# Reading a Minibinder Interface on an LRAT Domain-Containing Protein

A tyrosine sits in a loop just beyond a helix of the target, an LRAT domain-containing protein from Alteromonadaceae. A 65-residue helical minibinder is modelled against both loop and helix. Every structure and outcome here is a computer's prediction, not a laboratory measurement.

Target sequence: MPIPLVWLGLGIGAVVASGQWRKAANRSQIQHYPGEIDIPVRPQNGAVVCCGIYGAFDHSGIWMDDVIIERAGNGLVRAISPARFIARRSGKQIFVACDAQGKVLADAEVGYRAVAQIYHYANYHLLNNNCHQFVSSCLHETPARVTFFSELNNLLVRRYANRISWHPAIIS

Starting binder: MTISDLSKEEKKEFAKGIIKADMEGENDEEVIEYLKYLVESSKDKPKLQKMYEQQLEVVQNIVAQ

That tyrosine is target Y119, initially surrounded by binder D22, V31, V58, V59 and I62. The binder's first helix runs past target E109, Y112 and V115 toward the strand carrying R78 and A79. Each round mutates the best design so far and is judged against it. Only improvements carry forward.

## Round 1: A15->V + V31->A + Q55->E + V59->A

Do these mutations give the binder better predicted affinity than the starting design has?

Result: No, far poorer predicted affinity. Originally, binder A15 rests against target Y112 and V115, Q55 hydrogen-bonds to the target's I118 backbone, and V31 and V59 touch target Y119. The variant cannot be placed reliably. Crowding at position 15 or thinner packing around Y119 could be responsible, but neither is isolated.

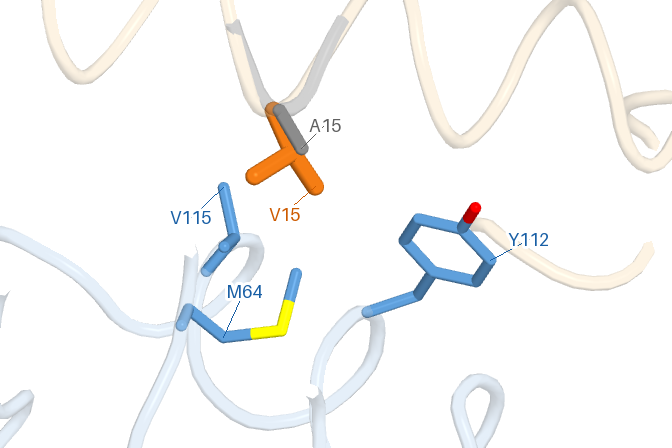
A15->V is overlaid on the earlier pose, with the old side chain gray, the new one orange, and target M64, Y112 and V115 blue. Only one of the repeated predictions is pictured each time, with dashes for its possible hydrogen bonds; the text follows the consensus of the predictions, so the two can differ.

## Round 2: K8->G + K11->R + K12->R + I19->F

Suppose these mutations were present. Would the design be a poorer binder?

Result: Yes, a far poorer one in the prediction. Beforehand, binder K8 and K12 graze target Y112, K11 forms a salt bridge with target E109, and I19 nestles among target M64, V67 and V115. No dependable arrangement emerges afterward. Phenylalanine may be too bulky and glycine may loosen the helix, but the effects cannot be separated.

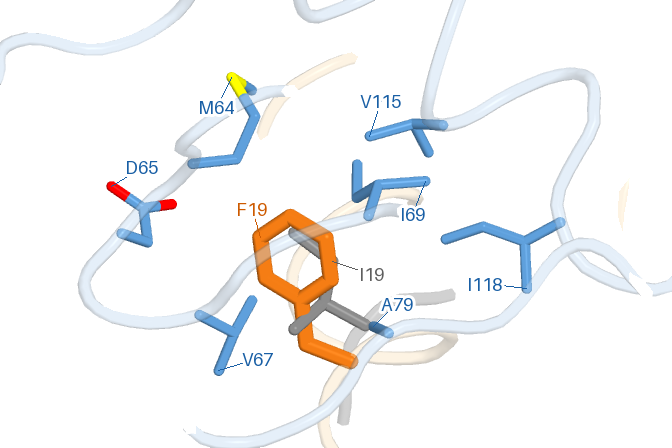
I19->F appears among target M64, V67, V115 and I118.

## Round 3: K11->I

Is K11->I bad news for binding?

Result: Yes, predicted binding suffers greatly. The binder's lysine, on the first helix, lies against target Y112 and pairs with E109. Isoleucine is shorter and uncharged, so it cannot make that salt bridge. The variant's placement is too uncertain to show what it does instead.

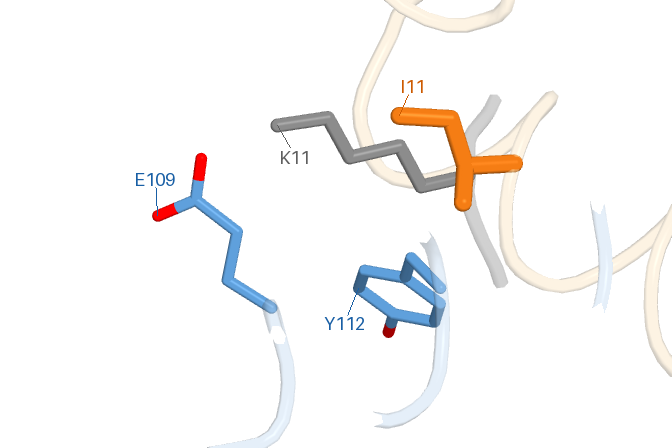
K11->I is shown beside target E109 and Y112.

## Round 4: Q55->M

How is binding affected by Q55->M?

Result: Hardly at all, by the prediction, so glutamine stays. This third-helix position trades a hydrogen bond to the target's I118 backbone for packing against A116 and Y119. Binder D22 also gains a backbone hydrogen bond to target Y119. The gains and the loss plausibly cancel.

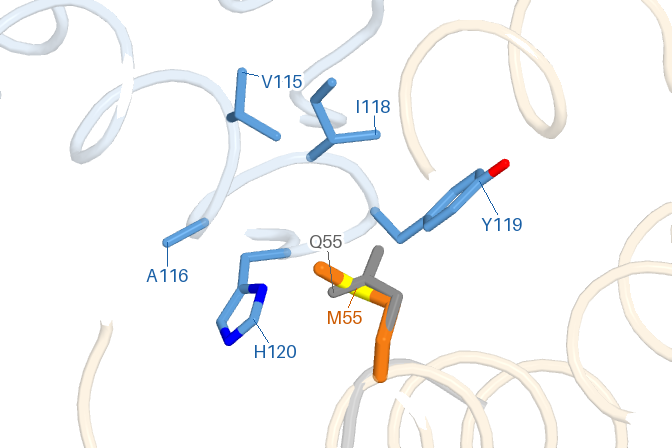
Q55->M is drawn with target A116, I118 and Y119.

## Round 5: Q55->L

Does Q55->L make the binder less effective?

Result: Yes, it is predicted to be far less effective. Leucine cannot form glutamine's hydrogen bond to target I118, and the complex has no trustworthy geometry. Methionine gives up that bond harmlessly, however, so leucine's branched, less adaptable shape is a likelier cause.

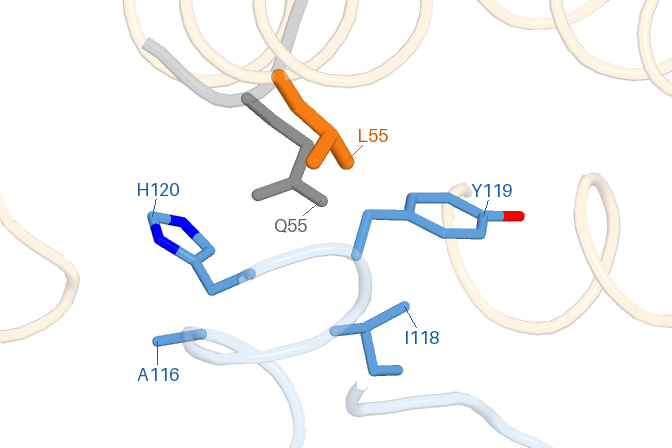
Q55->L appears near target A116, I118, Y119 and H120.

## Round 6: D22->N

Would you keep the D22->N variant or drop it?

Result: Keep it; predicted binding improves, making this the best design so far. On the first helix, asparagine loses aspartate's salt bridge to target R78 but retains the hydrogen bond to the A79 backbone. It now bonds to target Y119 through its own backbone, while binder I62 slips away from that ring. A neutral amide may be easier to bury beside target I118 than a charge.

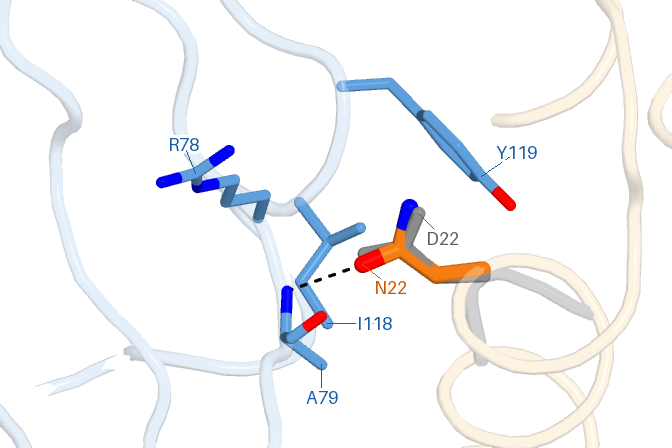
D22->N is shown with target R78, A79, I118 and Y119.

## Round 7: K11->R

Does K11->R give better predicted affinity than the best design so far has?

Result: No, much poorer predicted affinity. Like lysine, arginine lies against target Y112 and forms a salt bridge with E109. The contacts do not explain the drop, but preserving the charge is evidently not enough.

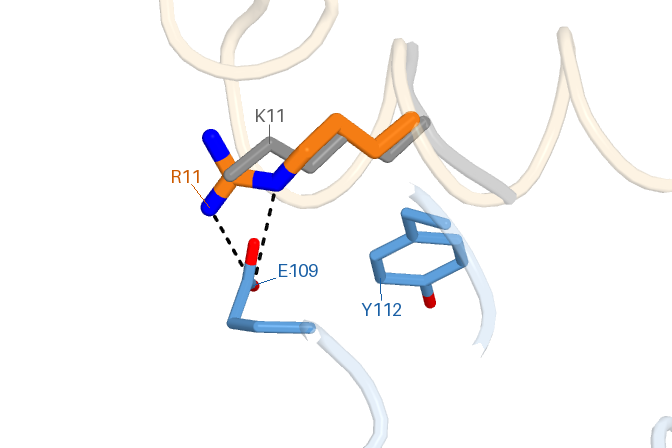
K11->R is drawn next to target E109 and Y112.

## Round 8: A15->S + N22->Y + Q55->E + V58->S

With these mutations in place, would the design be a poorer binder?

Result: Yes, a poorer one as modelled. Binder S15 keeps alanine's contacts, but Y22 loses the hydrogen bonds to target A79 and Y119, and E55 loses the one to target I118. Binder S58 and D28 gain hydrogen bonds to target Y119, while positions 31 and 58 stop packing against it. The new bonds apparently fail to cover the losses.

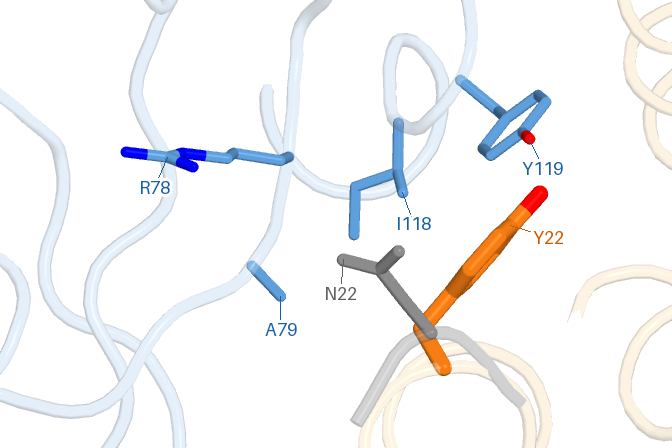
N22->Y appears with target R78, A79, I118 and Y119.

## Round 9: K11->Q + I19->V + Q55->M + I62->L

Is this combination bad news for binding?

Result: Yes, computed binding suffers badly. No reliable complex is available to inspect. Glutamine lacks the charge that pairs binder K11 with target E109, and valine offers less surface than I19 to target V67 and V115. Either could matter. Q55->M is neutral alone in round 4, and binder I62 only skims target Y119 beforehand.

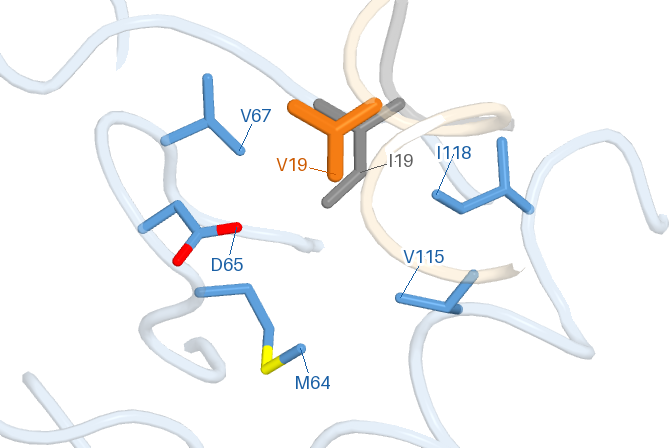
I19->V is shown among target M64, V67 and V115.

## Round 10: K12->W

How does binding respond to K12->W?

Result: Negatively, in the prediction. The first-helix lysine only brushes target Y112, whereas tryptophan reaches target M64 and D65. Meanwhile binder F14 loses contact with target A116, suggesting that the large ring nudges the helix out of place.

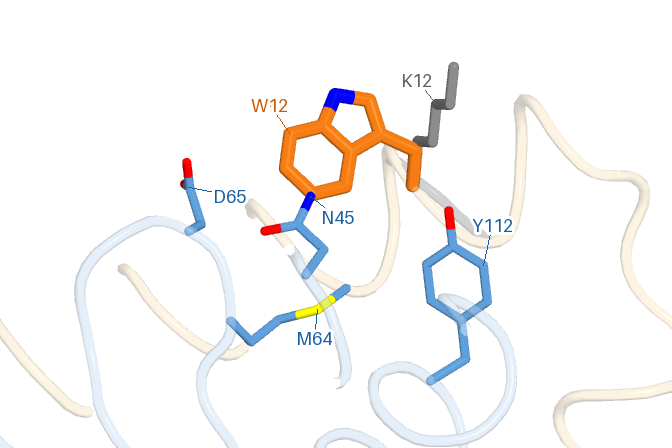
K12->W is drawn with target M64, D65 and Y112.

## Round 11: K11->F

Does K11->F render the binder less effective?

Result: Yes, far less effective as computed. An aromatic ring might seem a good partner for target Y112, but it cannot replace lysine's salt bridge to target E109. The binder's position becomes uncertain, so no new contacts can be assigned.

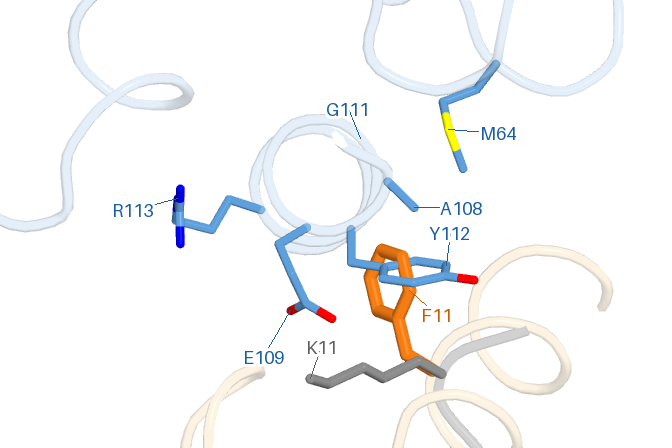
K11->F is overlaid on the earlier pose beside target E109, Y112 and R113.

## Round 12: K12->E

Would you keep K12->E or drop it?

Result: Either would do; predicted binding is about the same, and lysine stays. Both side chains scarcely reach target Y112, which probably explains why reversing the charge matters so little.

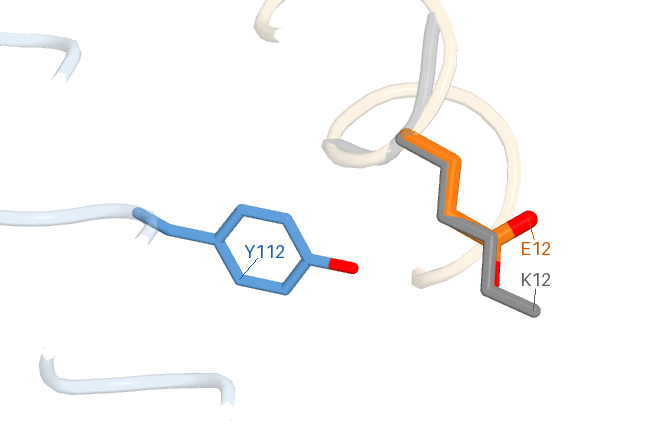
K12->E appears beside target Y112.

## Round 13: K8->Q

Does K8->Q offer better predicted affinity than the best design so far?

Result: Yes, better predicted affinity, and it carries forward with D22->N. Lysine at this first-helix position makes only glancing contact with target Y112. Glutamine hydrogen-bonds to target E109, plausibly securing this end of the helix alongside binder K11.

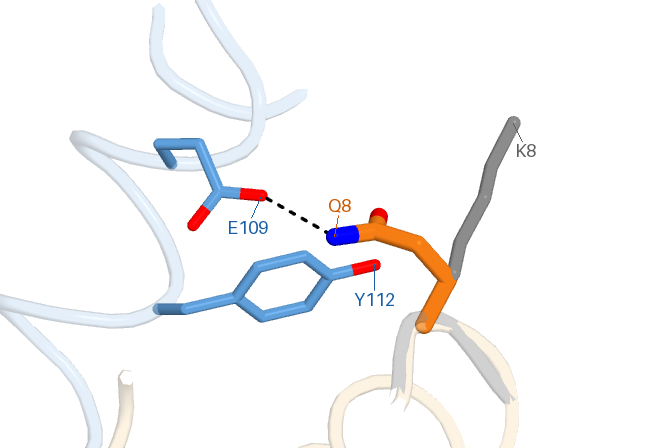
K8->Q is shown with target E109 and Y112.

## Round 14: K12->W

Suppose K12->W were added now that Q8 is present. Would the design be a poorer binder?

Result: Yes, it is again predicted to be poorer. Tryptophan presses against target M64, D65 and Y112, where lysine merely grazes Y112. Binder F14 once more leaves target A116, supporting the idea that bulk here disturbs packing nearby.

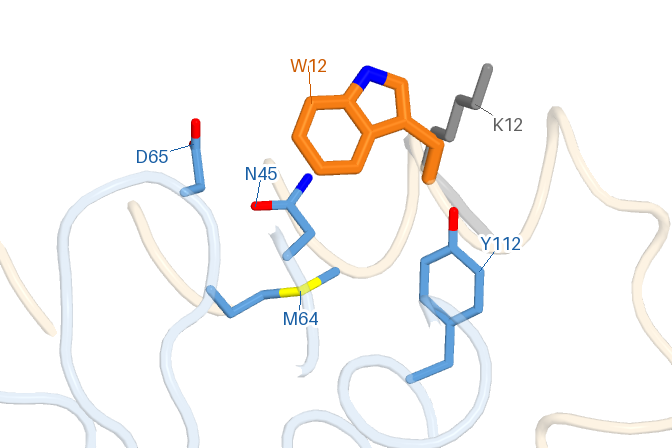
K12->W appears among target N45, M64, D65 and Y112.

## Round 15: K11->M + A15->S + I19->L + A21->M

Do these mutations spell trouble for binding?

Result: Yes, predicted binding falls sharply. Binder M11 still touches target Y112 but loses the E109 salt bridge. Binder L19 exchanges target V67 for D65, and S15 keeps alanine's partners. Binder M21 and I62 gain contact with target Y119, while N22 loses its hold on that residue and on target I118. Disruption at positions 11 and 22 is a plausible cause, though unproven.

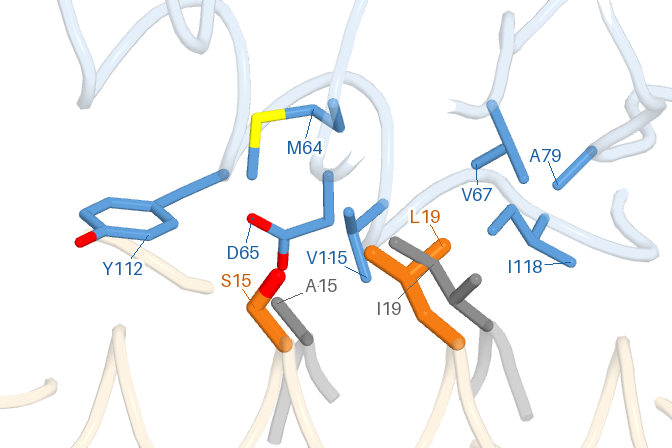
I19->L + A15->S are drawn with target D65, V67, Y112 and V115.

## Round 16: A21->L + D28->Y + Q55->A + V58->L

How is binding affected by this set?

Result: Positively, by the prediction, and the whole set carries forward. On the second helix, binder Y28 packs against target Y119, where aspartate has no steady contact. Binder L58 keeps valine's partners, target Y119 and H120, and L21 remains at the fringe. Binder A55 gives up glutamine's hydrogen bond, which by this stage goes to the target's A116 backbone.

Elsewhere, binder I62 gains target L76 and Y119, N22 shifts its packing from target A79 to R78, and F14 leaves target A116. Fuller enclosure of Y119 may explain the gain, but no single mutation can take the credit.

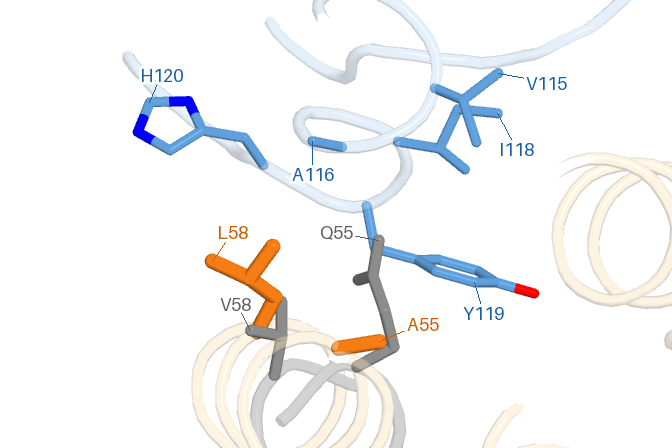
V58->L + Q55->A are shown with target A116, I118, Y119 and H120.

## Round 17: A15->D

Does A15->D leave the binder less effective?

Result: Yes, far less effective in the prediction. Alanine fits against target Y112 and V115. Aspartate exchanges V115 for target M64 and comes close to the negatively charged target D65, while binder I62 loses target L76. Charge repulsion in a largely nonpolar spot is the likely problem.

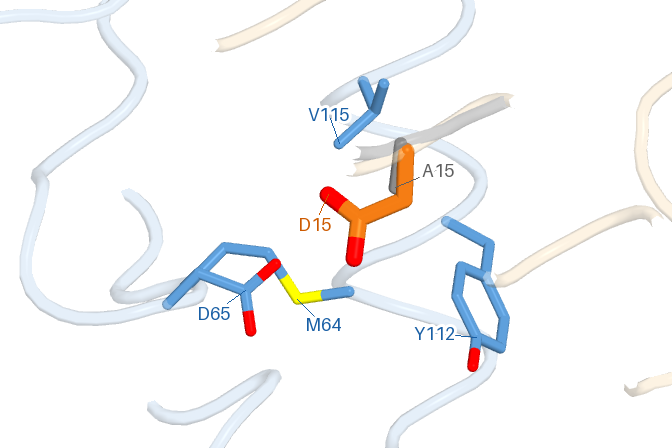
A15->D appears among target M64, D65, Y112 and V115.

## Round 18: L21->K

Would you keep the L21->K variant or drop it?

Result: Drop it; predicted binding suffers severely. The first-helix leucine hardly meets target Y119, yet the lysine variant cannot be positioned with confidence. The interface contacts leave this unexplained.

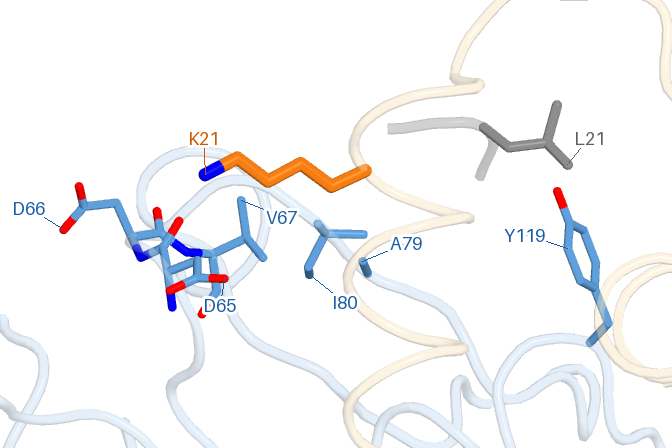
L21->K is overlaid on the earlier pose with target V67, A79, I80 and Y119.

## The resulting design

The best design overall comes from round 16 and carries K8->Q + A21->L + D22->N + D28->Y + Q55->A + V58->L. It is predicted to bind far better than the start, with a confidently modelled interface.

Final sequence: MTISDLSQEEKKEFAKGIIKLNMEGENYEEVIEYLKYLVESSKDKPKLQKMYEQALELVQNIVAQ

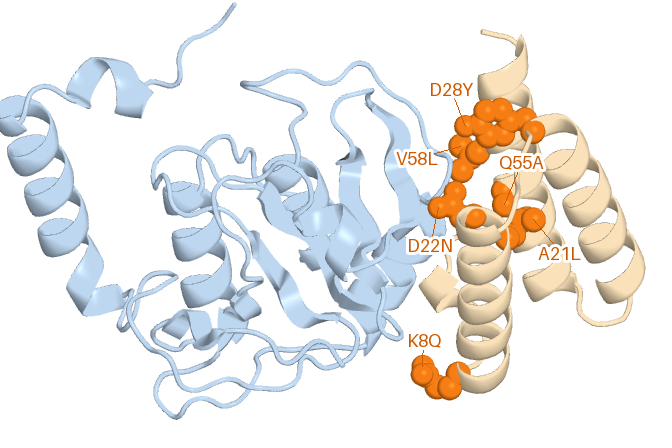
The whole complex shows the target in pale blue and the binder in pale orange, with side chains that differ from the start as orange spheres.

## What this target wants from a binder

Around target Y119, the predictions favor aromatic and aliphatic side chains, supplied by binder Y28, V31, L58, V59 and I62. Beside them, a neutral asparagine at binder position 22 bonds to the target's A79 backbone and outperforms aspartate.

At target E109, they favor glutamine at binder position 8 and specifically lysine at 11. Along the first helix, small A15 and hydrophobic F14, I18, I19 and M23 cover the target surface formed by M64, V67, I80, Y112, V115 and I118.

On the binder, the predictions argue against replacing K11, even with arginine, and against tryptophan at 12, aspartate at 15, lysine at 21 or leucine at 55. Glutamate at 12 and methionine at 55 are tolerated without benefit, so an added contact is not in itself a sign of better predicted binding.